# Mutating a minibinder against a TusA family sulfurtransferase

The site on this target, a sulfurtransferase TusA family protein from an Anaerolineales bacterium, posed a problem of mixed chemistry. Its helices presented proline, aliphatic side chains and a tryptophan close to arginine, asparagine and glutamine, so a binder had to cover a nonpolar surface while accommodating polar neighbours.

Target sequence: MTNTPKPDQTIDLTGLRCPNLVIAIIAALRPMRHPQILQVIANDLTAPSNVSAWARQSGHALLEMYEENGRFIFYLQRAQHVSAASPSFNQQEAL

Starting minibinder, 89 residues: SKKSNSSAEEELQEAIEEYLDFLEGIAEKLIEKVGVDEESDDELAEAFVEYLVENYGFDGGDSSEYLIRLLRRRIRRAIRRYKRRRRAA

Computed backbone of the complex, before any changes:
Amino acid sequence: MTNTPKPDQTIDLTGLRCPNLVIAIIAALRPMRHPQILQVIANDLTAPSNVSAWARQSGHALLEMYEENGRFIFYLQRAQHVSAASPSFNQQEAL
Amino acid sequence: SKKSNSSAEEELQEAIEEYLDFLEGIAEKLIEKVGVDEESDDELAEAFVEYLVENYGFDGGDSSEYLIRLLRRRIRRAIRRYKRRRRAA
């Protein structure tokens, strides 16, 4: 009904703090493939910042994030390729 | 456990390695911006580790100490690679 994406997997990581929170997200995403979506439930107060920063750098799409009932909910879409040296990022001409 | 399925342990270890790769990548970008040269590799690595720990939410407990040790080693290697590349240029 809403723009909230339908997740392929859901993982409840309440009680985990960074860095173990992000490591658990990575472990859940590794067997997944683009365009699959992982729903993550967390309550670490630093999770919104840390998950967002990690997703941006890793190339996974953070489709949605919101807070509900004292928990943070994330919808992460598995990247097709984990970004290490994106051609668009390195747009400089190579001779 | 020592009798645990090595496949599950390997999956966790690979996730740890992937996160360390991510943090190392951030450190490499910072090294390029700051431009490190004559400072001690160990002191530099500790400074970058402290920055990453503060900005990426390590809880600072004993469970994080192993991960921080691994991160420090990777950053020290990244500093050495940067210094070698700079000398070769």

All structures and outcomes reported here were predicted by a model, and none was measured. Each step mutated the best design so far, called the reference, and was compared with it.

## Y19P/L67K

Y19P/L67K sharply decreased predicted affinity. Binder Y19, in helix 1, had lain against target P19, V22, I23, I26 and W54, while binder L67, in helix 3, had covered target P19 and I23. The variant could not be placed reliably on the target. Proline probably disturbed the helix as well as removing the aromatic ring, and lysine brought charge to a nonpolar patch, so either could have been responsible.

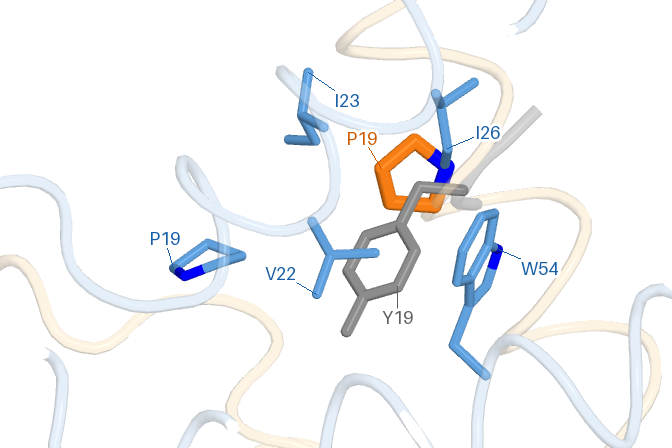
Y19P, overlaid on the earlier pose, with the old side chain in gray, the new one in orange and target P19, V22, I23, I26 and W54 in blue. Here and below, any dashes link polar atoms that lie close in one sampled model; the description keeps to bonds found in a majority of the models.

## E11S/G57K

Predicted affinity was essentially unchanged by E11S/G57K. Binder position 11, in helix 1, only grazed the target before and after. Binder loop residue G57 had brushed target C18, P19 and N50, whereas the lysine rested on target T46. That added contact brought no net benefit, and the starting design remained the reference.

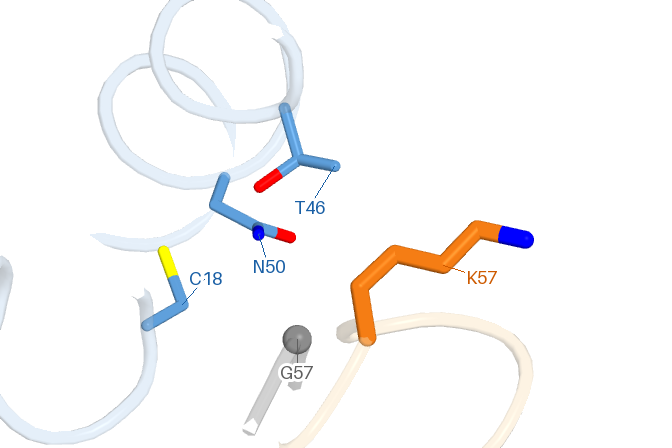
G57K with target C18, T46 and N50.

## E11F/E14Q

E11F/E14Q came out behind in the prediction. Binder E14, in helix 1, had formed a salt bridge with target R30; glutamine kept the packing but offered a neutral hydrogen bond instead. Binder F11 only skimmed target A27 and R30. The cost may have come from the lost charge pairing, a poorly buried ring, or both.

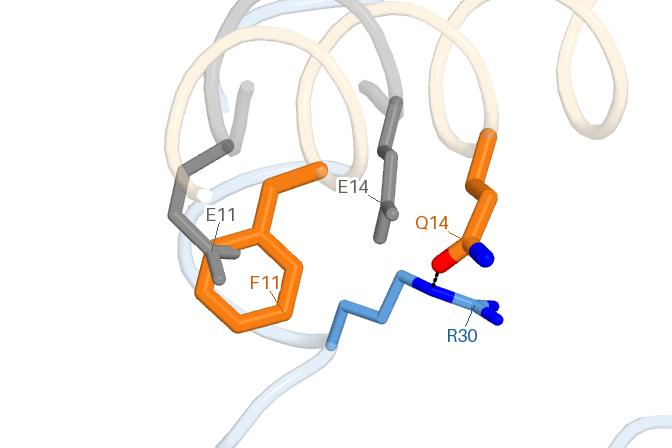
E14Q and E11F with target R30.

## G61S/S64A

With G61S/S64A, predicted affinity increased greatly, and the variant became the reference. In binder helix 3, S64 had scarcely reached target P19, but alanine packed against it. Binder loop position 61 went from no stable contact to a faint one with target N20. A methyl group suits a proline ring better than a hydroxyl does, and alanine favors helices, which made S64A a plausible contributor, although the mutations were not tested apart.

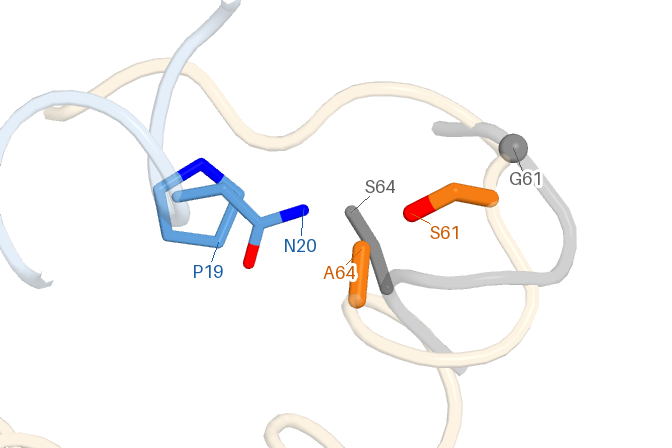
S64A and G61S with target P19 and N20, the old binder overlaid on the new pose.

## A15E/Y56W

The A15E/Y56W variant fell far behind in the prediction. Binder A15, in helix 1, had sat against target I26 and A27, and glutamate extended to target R30 as well. In helix 2, binder W56 kept the tyrosine's contact with target A53 and added packing and a backbone hydrogen bond to target N50.

Elsewhere, binder E14 lost its packing on target R30, and binder S63 its hydrogen bond to target N20. The larger side chains may have been accommodated at the expense of the surrounding fit.

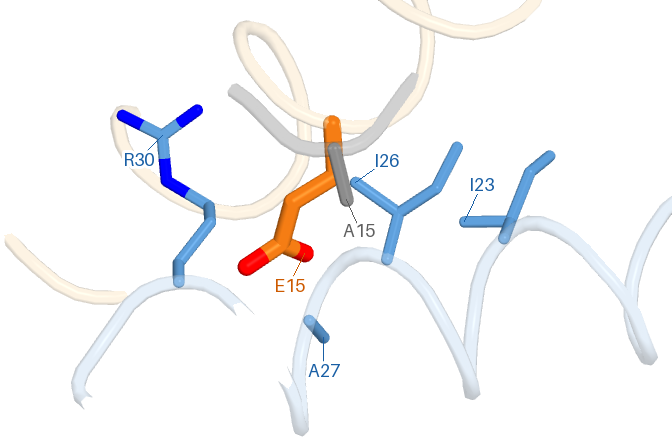
A15E with target I23, I26, A27 and R30.

## A15G/E24T

A15G/E24T caused a large decrease in predicted affinity. Without its methyl group, binder position 15 no longer packed on target I26 and A27. Binder position 24 had no lasting target contact in either form, and a new salt bridge from binder E11 to target R30 did not compensate. Both replacements favor helices less than the originals, so a less stable helix 1 may have compounded the lost packing.

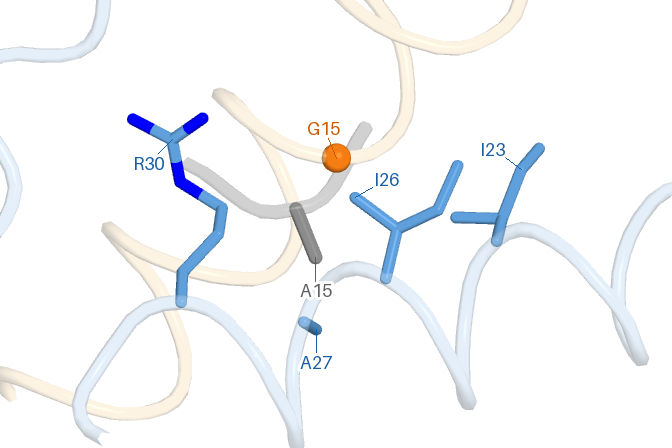
A15G with target I23, I26, A27 and R30.

## A15Q/E24P

Predicted affinity dropped steeply with A15Q/E24P. The model found no dependable binding arrangement, so there were no new contacts to interpret. Glutamine may have been too large for the space binder A15 had occupied against target I26 and A27. Proline at binder position 24 could also have broken helix 1, even though the glutamate there had made no steady contact.

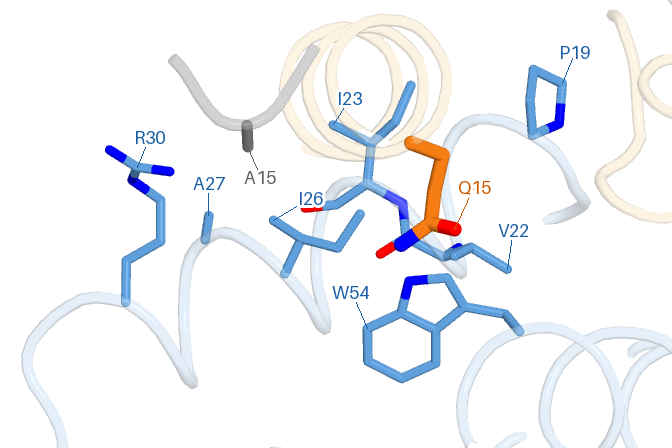
A15Q, overlaid on the earlier pose, with target residues including I23, I26, A27 and R30.

## I26V/L67M

The binder mutations I26V/L67M came out far behind in the prediction. Shortening binder I26, in helix 1, removed its contact with target Q57, while methionine at binder position 67 reached target I23 in addition to P19. The binder shifted, its F22 gaining target A53 and its Y19 losing target W54. Lost packing at Q57 or the longer, more flexible methionine could have accounted for the decline.

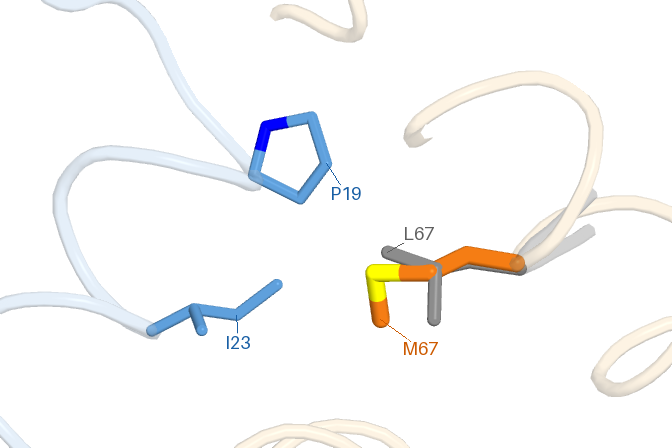
L67M with target P19 and I23.

## Y56F/L67V

Y56F/L67V increased predicted affinity and was carried forward. Binder Y56 had rested on target A53, whereas phenylalanine lay against target N50 and made a backbone hydrogen bond to it. Binder V67 preserved the contact with target P19.

The pose moved, bringing binder F22 onto target A53 and binder F58 onto target C18, while binder Y19 left target W54. The smaller side chains may have let the binder settle more favorably, but neither could be credited alone.

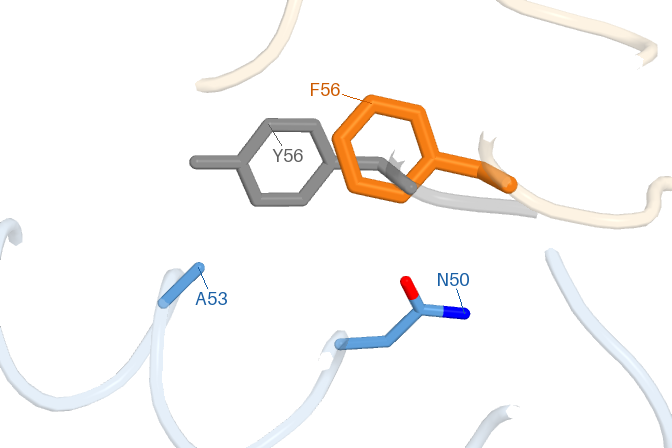
Y56F with target N50 and A53.

## D21E/A64H

A large decrease in predicted affinity followed D21E/A64H. Binder position 21, in helix 1, lost only a marginal contact with target S86. Histidine at binder position 64 still met target P19 and added packing and a hydrogen bond with target N20. These contacts did not explain the result, though a bulky, polar ring may have been costly to bury where alanine had fitted.

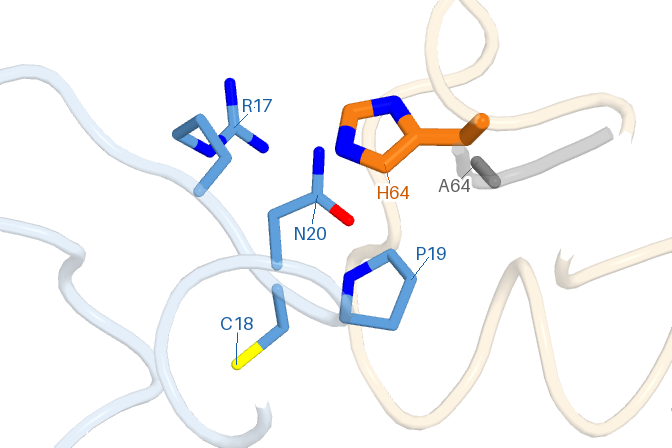
A64H with target R17, C18, P19 and N20.

## E18A/A64E

E18A/A64E finished far behind the reference in the prediction. Binder E18, in helix 1, had lain along target I26 and formed a salt bridge with target R30; alanine retained only a faint touch on I26. Glutamate at binder position 64 gave up the close packing on target P19.

As the pose shifted, binder Y19 regained target W54, and binder D59 exchanged its main-chain hydrogen bond with target C18 for a salt bridge with target R17. Packing lost at either mutated position probably outweighed these gains.

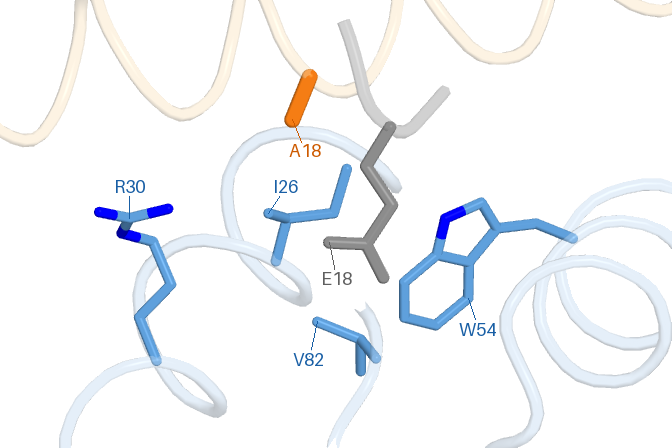
E18A with target I26, R30, W54 and V82.

## E11K/E14I

E11K/E14I left predicted affinity about where it was. In this reference, binder E11 formed a salt bridge with target R30, and lysine abolished that contact. Isoleucine at binder position 14 packed on R30 as glutamate had, presumably using the arginine's aliphatic stem. The salt bridge thus appeared dispensable, unless the two mutations offset each other. The pair was not retained.

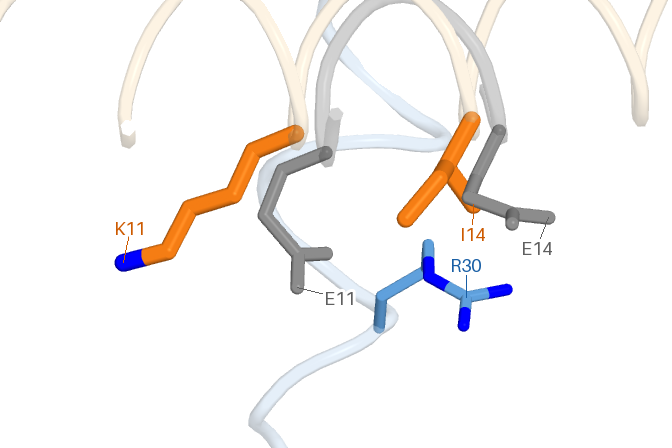
E14I and E11K with target R30.

## E14I/Y19F

E14I/Y19F came out ahead in the prediction and became the reference. Binder I14 stayed against target R30, and binder F19 covered target P19, V22, I23 and I26 as tyrosine had. Binder F56 also gained contact with target C18.

Removing a hydroxyl from so nonpolar a patch plausibly lowered the cost of burial. The neutral result for E11K/E14I pointed toward Y19F, although E11K could have masked a benefit from the isoleucine.

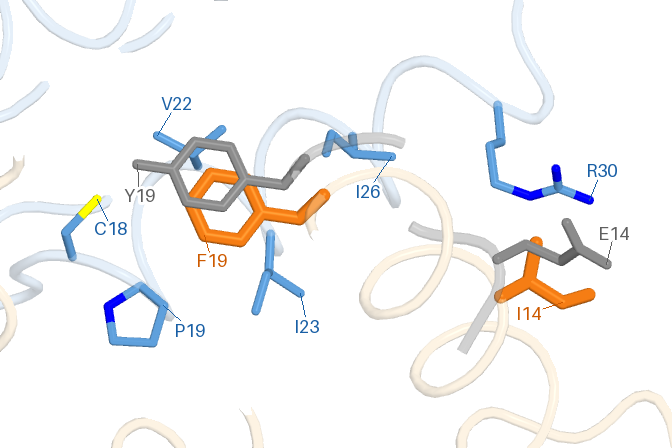
Y19F and E14I with target C18, P19, V22, I23, I26 and R30.

## L44E/E50D

The prediction placed L44E/E50D level with the reference. Both positions lay in binder helix 2 and had no persistent target contact before or after mutation, which probably explained why even exchanging leucine for a charged residue was tolerated. Neither mutation was kept.

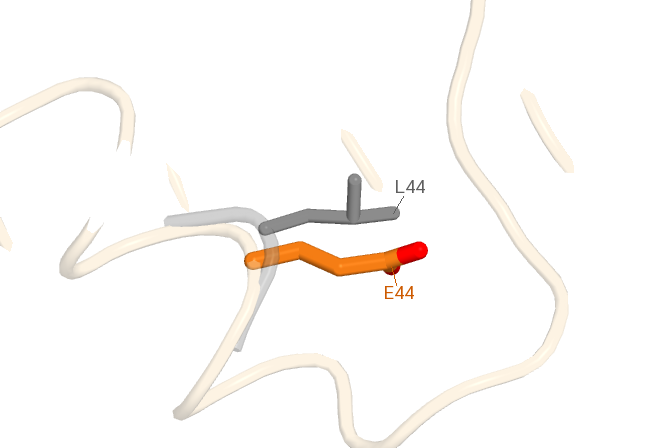
L44E, with no target residue near enough to be drawn.

## L12F/F58M

Predicted affinity decreased with L12F/F58M. In binder helix 1, F12 packed on target I23, which leucine had only grazed. In the binder loop, M58 met target C18 and P19 as phenylalanine had. The contacts gave no clear cause, though a flexible methionine may have covered that surface less well than a flat ring.

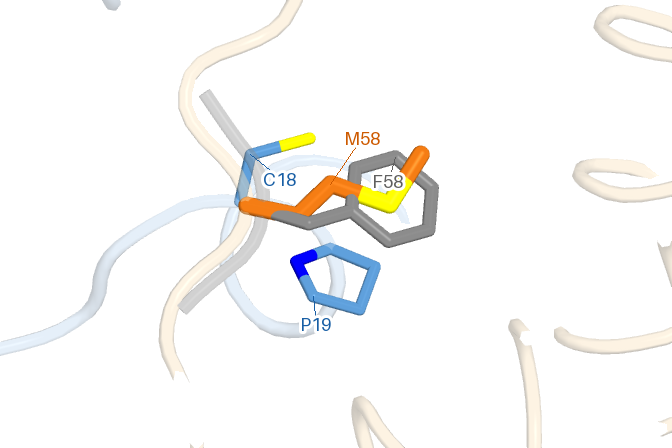
F58M with target C18 and P19.

## F22Y/S63P

F22Y/S63P strongly decreased predicted affinity. Binder Y22, in helix 1, kept the contacts with target A53, W54 and Q57 and added a hydrogen bond to the W54 backbone. Proline at binder position 63, in helix 3, removed the hydrogen bond to target N20, and binder F56 lost target C18. Losing the serine's bond and constraining the backbone offered a likely explanation, but a penalty for burying the tyrosine hydroxyl was not excluded.

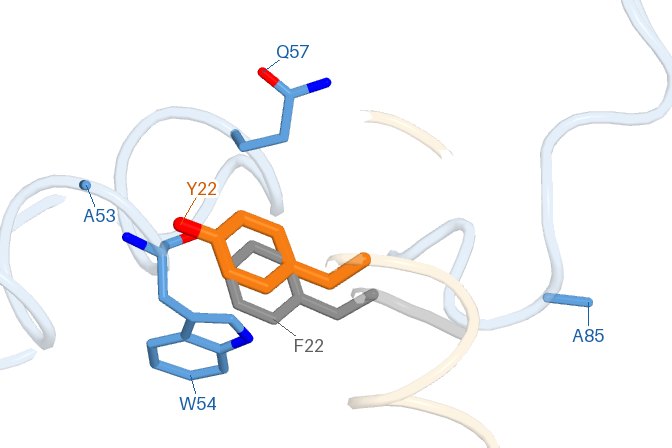
F22Y with target A53, W54, Q57 and A85.

## K3Y/N55R

K3Y/N55R made no appreciable difference to predicted affinity and was not carried forward. Binder position 3, in the N-terminal loop, did not engage the target. In helix 2, binder N55 had just reached target N50, while arginine hydrogen-bonded to target S49 and N50. Those bonds may have done little more than replace bonds to water.

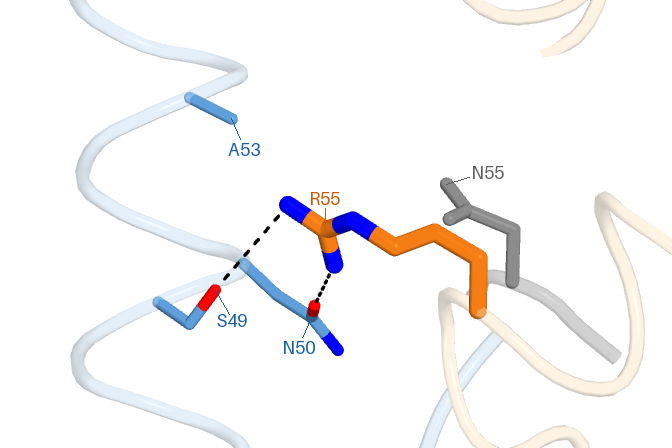
N55R with target S49, N50 and A53.

## K3Y/E18D

K3Y/E18D came out about even in the prediction, leaving the reference in place. Binder Y3 again made no stable contact. The shorter aspartate at binder position 18 lost the salt bridge with target R30 but still lay against target I26, suggesting that this charge pair was not essential.

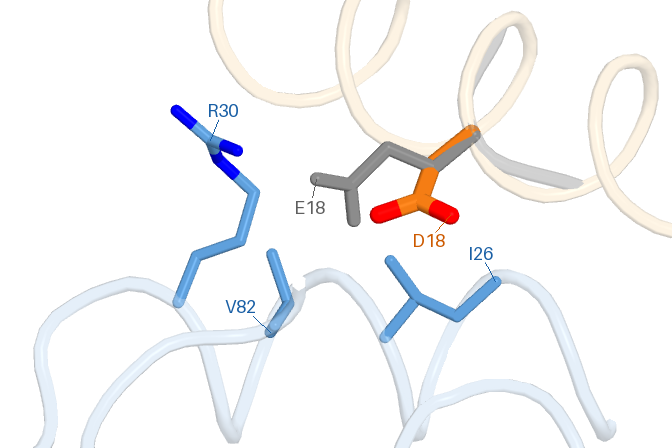
E18D with target I26, R30 and V82.

## The resulting design

The best design combined G61S/S64A, Y56F/L67V and E14I/Y19F. It came out far ahead of the starting design in the prediction, with a confidently modelled interface.

Final sequence: SKKSNSSAEEELQIAIEEFLDFLEGIAEKLIEKVGVDEESDDELAEAFVEYLVENFGFDGSDSAEYVIRLLRRRIRRAIRRYKRRRRAA

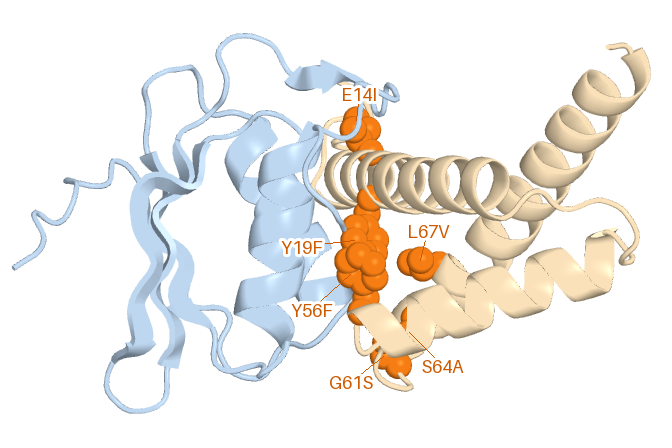
The final complex, with the target in pale blue, the binder in pale orange and side chains that differ from the start as orange spheres.

## What the target favored in a binder

The predictions favored a closely fitted nonpolar core. Binder F19 covered target P19, V22, I23 and I26, and binder F22 covered target A53, W54 and Q57. Binder F56 lay on target C18 and N50, and binder F58 on target C18 and P19. Aliphatic residues completed the surface: binder I14 on target R30, I16 on target I23, A15 on target I26 and A27, and A64 and V67 on target P19.

Around this core, the favored design kept hydrogen bonds from binder S63 to target N20 and from binder D59 and F56, through backbone atoms, to target C18 and N50, respectively. Either acidic residue served at binder position 18, where both packed on target I26. Individual salt bridges to target R30 appeared dispensable in the later designs, and extra hydrogen bonds did not reliably increase predicted affinity.

Because mutations came in pairs, preferences at single positions remained inferences. Within that limit, the predictions argued against proline in the binder's interface helices and against shortening binder I26. They favored alanine at binder positions 15 and 64, where every variant that replaced it, whether with glycine at 15 or a larger polar or charged residue at either, fell far behind.